Engineer: An isoleucine flanked by acidic residues sits midway along a helical site on the target, a DUF1492 domain-containing protein from Fusobacterium. Our binder is a 75-residue minibinder.

Target sequence: MTKKQYLRQGYRIRQELKIQRDILNELENNLDNVKSFDYSKDKLQGGPVQDDTVMIEKINRIIEVQEIIREKEAELKVLQANLYLEIDRLSNTNEKILLRARYILNETWEQIAERLGYSVTQTHRIHRSALENFKYF

Starting binder: SLRRQLRIYLRALRRIERQNPDGTITEFERFVLEYILRLLQRLRARASRDGDRAAEREISAAMRMARRLLRRADA

Co-folded model of the target and the binder:
Amino acid sequence: MTKKQYLRQGYRIRQELKIQRDILNELENNLDNVKSFDYSKDKLQGGPVQDDTVMIEKINRIIEVQEIIREKEAELKVLQANLYLEIDRLSNTNEKILLRARYILNETWEQIAERLGYSVTQTHRIHRSALENFKYF
Amino acid sequence: SLRRQLRIYLRALRRIERQNPDGTITEFERFVLEYILRLLQRLRARASRDGDRAAEREISAAMRMARRLLRRADA
């Protein structure tokens, strides 16, 4: 695994989390009767009646997605803790700031350049030097 | 069918238990446990009317599981 691929592991996890959170929001919005305690009234008022089994199957899907999210969040937390410690071994302060801002905070190159007080071109030079000096075990 | 409904309810209970090994639960999970307890009470009444003693025992066990999960959360 290249140093850049190693540093980018968080990107894929964050993309999966974004997708799963969107799925969760959609599933929760589709769940019309979860908060109601009085199910019997609505079943008798002349519309299509939603089976309690169907409702629990929807709830099971929500819980499954919540489990996936929790697992991915834990994985990301461990990765970020490791990256923080590994980046901390660099001696150059600008290199540490750059790698943390890029690979932990997911900032754009323009945001990093403004943070460091450099041009985007100079920021890319610092990135290249930071990758040369970065070591992971 | 009564057995199919019970299996679906139990799947939710087992998922909540598995996700919370230390016994804590979210507000959503508490709502779900209380909702499933109400459904299990109705399912047990149906099993009793049908004379299905094995189903009554299975449903009672599921109710005890749901109550344990709620009690652990309150401890």

Analyst: That isoleucine is the target's I56. Every structure and effect here is predicted, and none is measured.

Engineer: The first candidate is I8N/Q19H, in binder helix 1. I8 lies against target I56 and E57, and Q19 hydrogen-bonds to target R70 and the I63 backbone. How does affinity compare?

Analyst: Predicted affinity is comparable, so the start remains the working design. N8 loses that packing, while H19 keeps the R70 bond. A new salt bridge from binder R15 to target E67 may compensate.

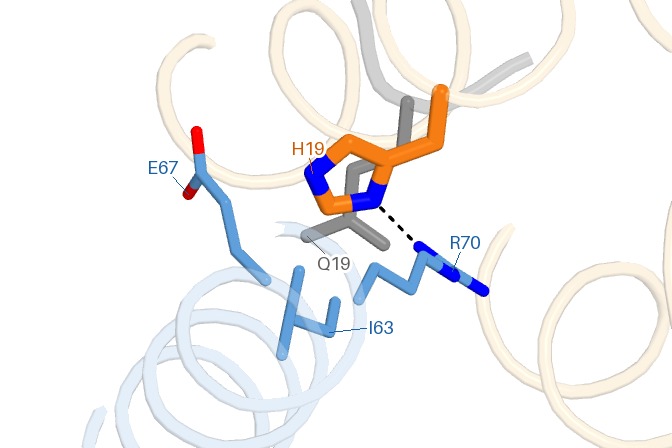
Q19H near target I63, E67 and R70, with the old side chain gray, the new orange and target residues blue. Each close-up shows one of several predicted models, with close polar atoms joined by dashes; some don't hold up in repeat predictions, and the text doesn't count them.

Engineer: How does I8Q/Y35Q bind? Besides I8, it replaces helix 2's Y35, which hydrogen-bonds to target D52 and covers M55, I56 and I59.

Analyst: Far more weakly, by prediction, with no reliable placement on the target. Two polar replacements probably leave that hydrophobic patch poorly covered.

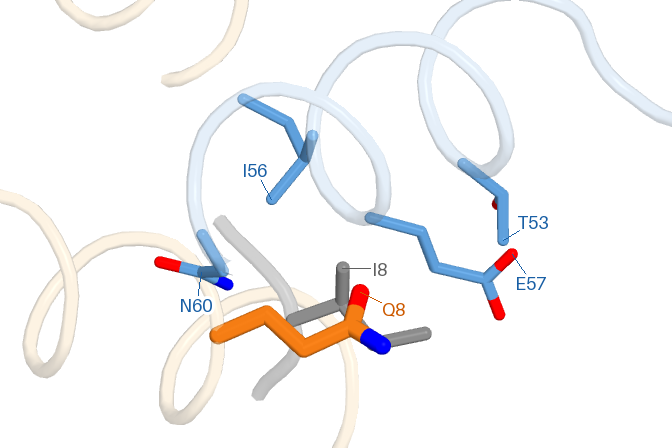
I8Q with target T53, I56, E57 and N60.

Engineer: Is binding preserved with Q5I/V32I? Q5 hydrogen-bonds to target T53, and V32 rests on I59.

Analyst: No, predicted binding falls. I5 cannot make that bond, and although I32 still meets target I59, binder Y35 no longer does. Either loss could matter.

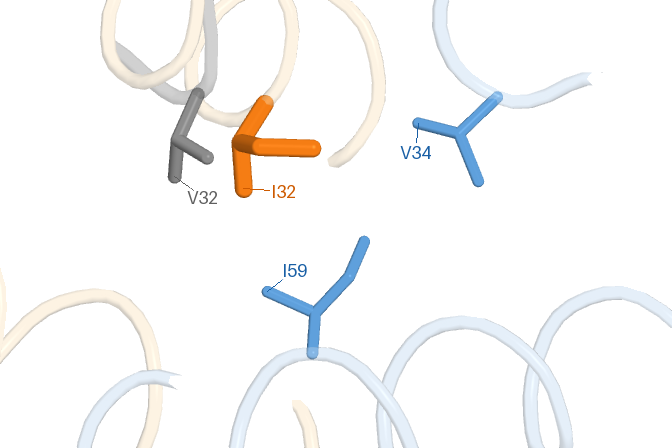
V32I beside target V34 and I59.

Engineer: Should R15G/Y35F go into affinity maturation? R15 lies along target I63 and E64, and Y35 supplies the D52 hydrogen bond.

Analyst: Yes, it is predicted to boost binding and becomes the working design. G15 only grazes target I63 and E67, while F35 sits against D52, M55 and I56. Less bulk may let the helices settle better, but neither mutation can take sole credit.

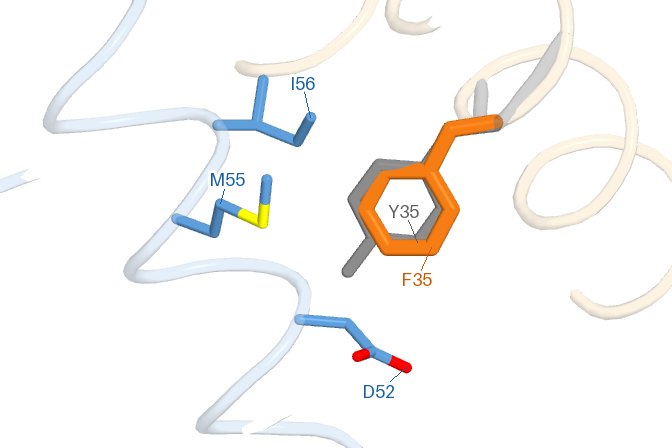
Y35F with target D52, M55 and I56, the old binder overlaid on the new pose.

Engineer: Imagine adding R4A/L39E. R4 pairs with target E57, and L39 touches D52 and I56. What happens to affinity?

Analyst: Predicted affinity is far lower, and no dependable pose emerges. Losing a salt bridge while placing a carboxylate near target D52 plausibly makes the acidic surface repel the binder.

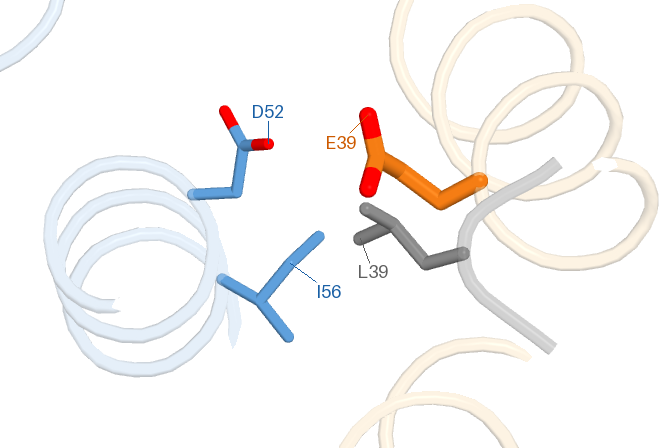
L39E near target D52 and I56.

Engineer: Describe Q19Y/F31V. Q19 bonds to target I63 and R70, while F31 just brushes M55.

Analyst: It is expected to bind more weakly. Y19 lies against target E67 and R70, keeping only a backbone hydrogen bond, and V31 makes no lasting contact. Binder Y9 also loses a bond to target T53, suggesting a less favorable seating.

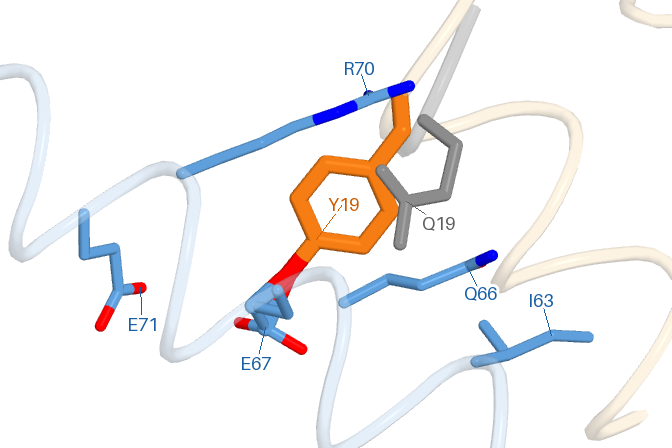
Q19Y among target I63, Q66, E67, R70 and E71.

Engineer: Does binding survive I8K/I36V? I8 contacts target T53, I56, E57 and N60, and I36 leans on I56.

Analyst: Predicted binding improves, and this becomes the working design. K8 still covers target I56 and forms a salt bridge with E57, as binder R4 loses its own. V36 hardly reaches I56. Lysine's greasy stem and charged tip seem suited here, though the mutations come together.

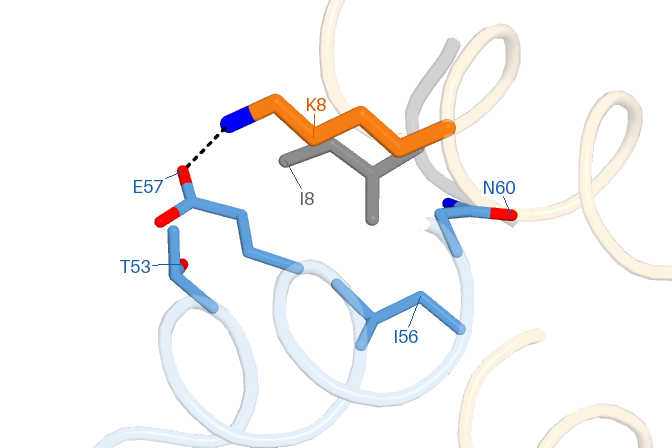
I8K with target T53, I56, E57 and N60.

Engineer: Should Y9D/F35K go forward? Y9 rests on target I56, and F35 now on M55 and I59.

Analyst: No, it is predicted to undermine binding. The new lysine pairs with target D52, but D9 scarcely touches I56. One salt bridge probably cannot repay the loss of both aromatic rings.

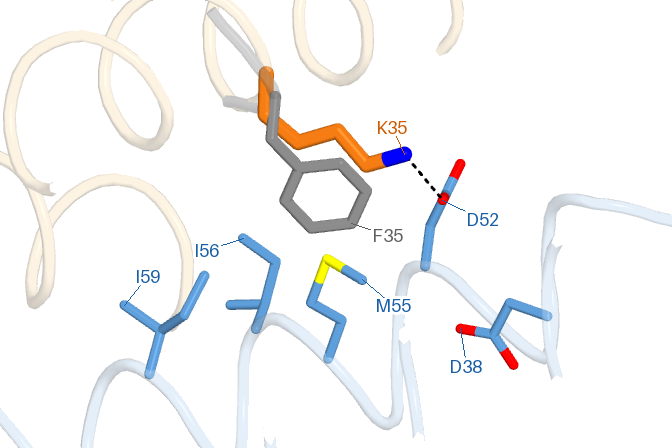
F35K with target D38, D52, M55, I56 and I59.

Engineer: How does Q19L/L39A compare? Q19 hydrogen-bonds to target I63 and R70, and L39 touches D52.

Analyst: Predicted affinity is higher, making it the working design. L19 nestles against target Q66, E67 and R70, keeping the backbone bond to R70. A39 largely withdraws from D52, and binder F35 regains target I56. Better nonpolar packing may outweigh the lost hydrogen bonds.

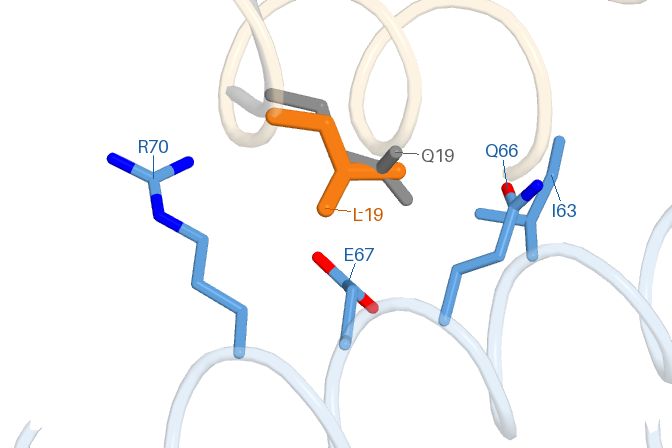
Q19L with target I63, Q66, E67 and R70.

Engineer: And how does L19M/F31G bind? L19 holds those contacts, and F31 touches target K35.

Analyst: Much as the working design does, by prediction, so nothing changes. M19 reproduces leucine's contacts, while G31 has no steady partner. The ring at 31 appears dispensable.

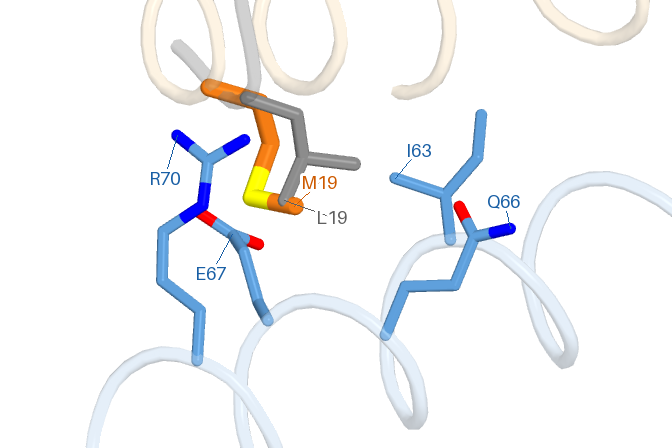
L19M with target I63, Q66, E67 and R70.

Engineer: Is binding preserved with R18Q/L19E? R18 forms a salt bridge with target E67, beside L19's patch.

Analyst: No, predicted binding drops sharply. E19 pairs with target R70 but gives up Q66 and E67, and Q18 loses its hold. Removing a positive charge and adding a negative one near E67 is the likely cost.

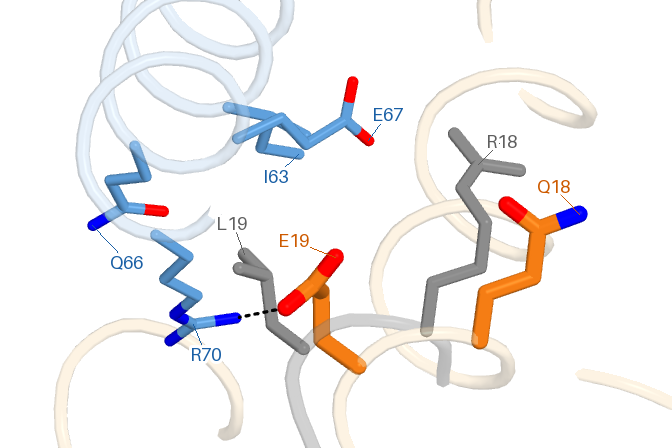
L19E and R18Q with target I63, Q66, E67 and R70.

Engineer: Does F31Y/F35Q belong in the maturation round? F31 touches target K35, and F35 spans D52, M55, I56 and I59.

Analyst: No, predicted binding suffers. Neither replacement keeps a stable contact. Since position 31 tolerates glycine, losing the ring at 35 is the likelier cause.

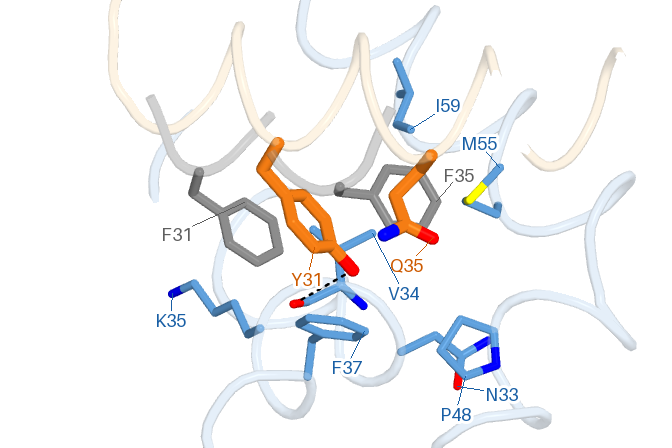
F35Q and F31Y with target N33, V34, K35, F37, P48, M55 and I59.

Engineer: What affinity would Q5E/R71E have? Q5 bonds to target T53, while R71, in helix 3, has no steady partner.

Analyst: Roughly unchanged in the prediction, and the working design stands. E5 keeps the bond, and E71 stays off the interface, which probably explains it.

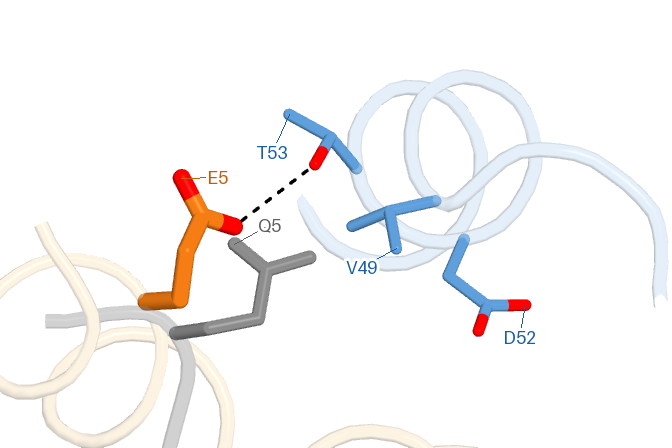
Q5E with target V49, D52 and T53.

Engineer: Describe G15K/V32L. G15 skims target I63 and E67, and V32 sits on I59.

Analyst: It is predicted to bind far more weakly. Yet K15 gains a salt bridge with target E64, and L32 reaches both I59 and I63. Those contacts don't explain the drop, though binder F35 loses target I56, so added bulk may disturb the fit.

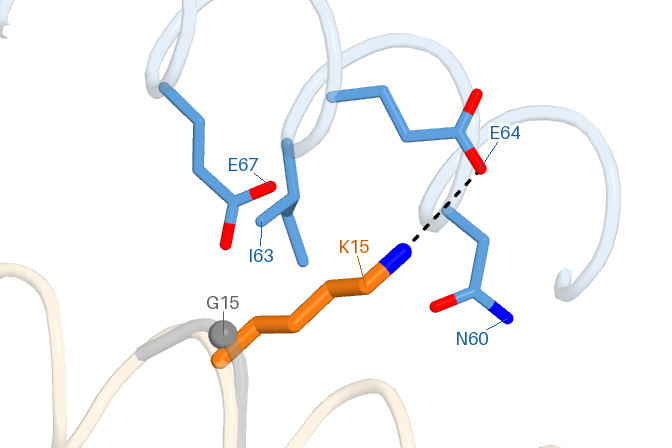
G15K with target N60, I63, E64 and E67.

Engineer: Does Q5E/E29Q retain binding? Q5 has its T53 bond, and E29 is at the fringe of target Q66.

Analyst: Yes, predicted binding is essentially preserved, with no reason to switch. E5 again bonds to T53 and Q29 remains marginal, so charge seems unimportant at these spots.

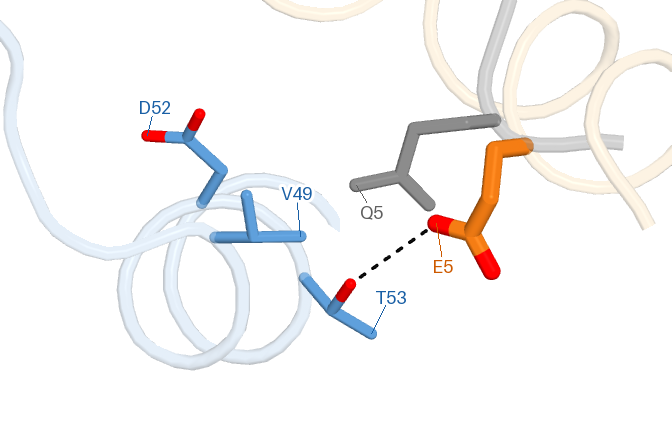
Q5E beside target V49, D52 and T53.

Engineer: Should G15R/F35Y go in? It restores the starting residues where G15 grazes target I63 and E67, and F35 covers D52, M55, I56 and I59.

Analyst: No, it is predicted to weaken binding. R15 pairs with target E67 and Y35 bonds to D52, but Y35 loses I56 and binder L19 loses Q66. The polar gains may come at the expense of close packing.

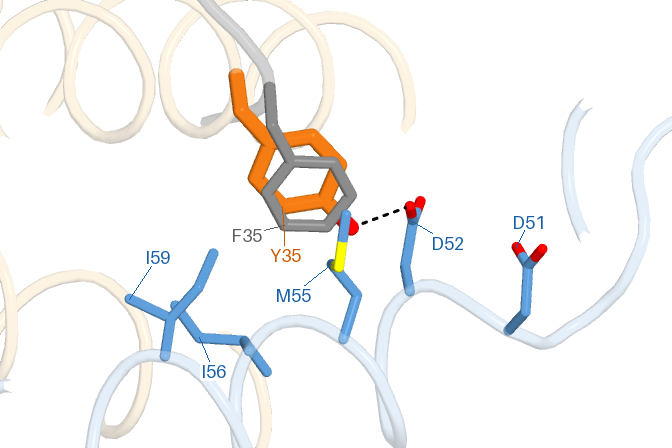
F35Y with target D51, D52, M55, I56 and I59.

Engineer: Which design is best overall?

Analyst: The one carrying I8K/R15G/Q19L/Y35F/I36V/L39A. Its predicted binding is far better than the start's, with a confidently modelled interface.

Final binder: SLRRQLRKYLRALRGIERLNPDGTITEFERFVLEFVLRALQRLRARASRDGDRAAEREISAAMRMARRLLRRADA

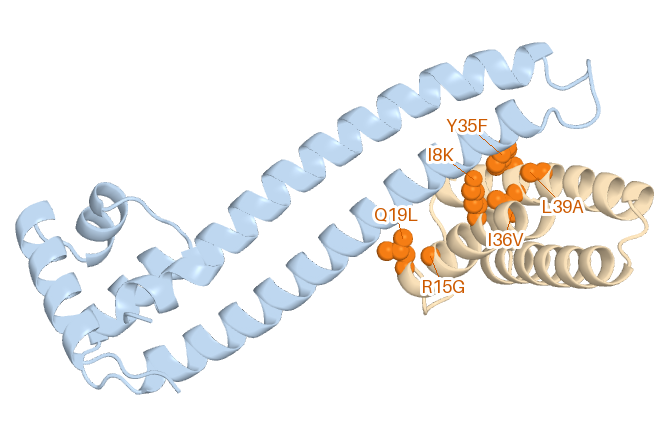
The final complex, with the target pale blue, the binder pale orange and side chains that differ from the start as orange spheres.

Engineer: What does this target want from a binder?

Analyst: The predictions favor nonpolar cover for target M55, I56, I59 and I63, supplied by binder F35, Y9, V32 and I16. Around that core, they favor positive charges facing acids: binder K8 to target E57, R18 to E67 and R42 to D52. Binder position 19 suits leucine or methionine against target Q66, E67 and R70. Position 5 suits a hydrogen-bonding partner for target T53, and small residues fit at 15 and 39.

They disfavor glutamine or lysine at binder position 35, acids at 9, 19 or 39, and extra bulk at 15 or 32. These preferences all come from paired mutations, so each is an inference. In these models, a new salt bridge seems to help only when the hydrophobic packing survives.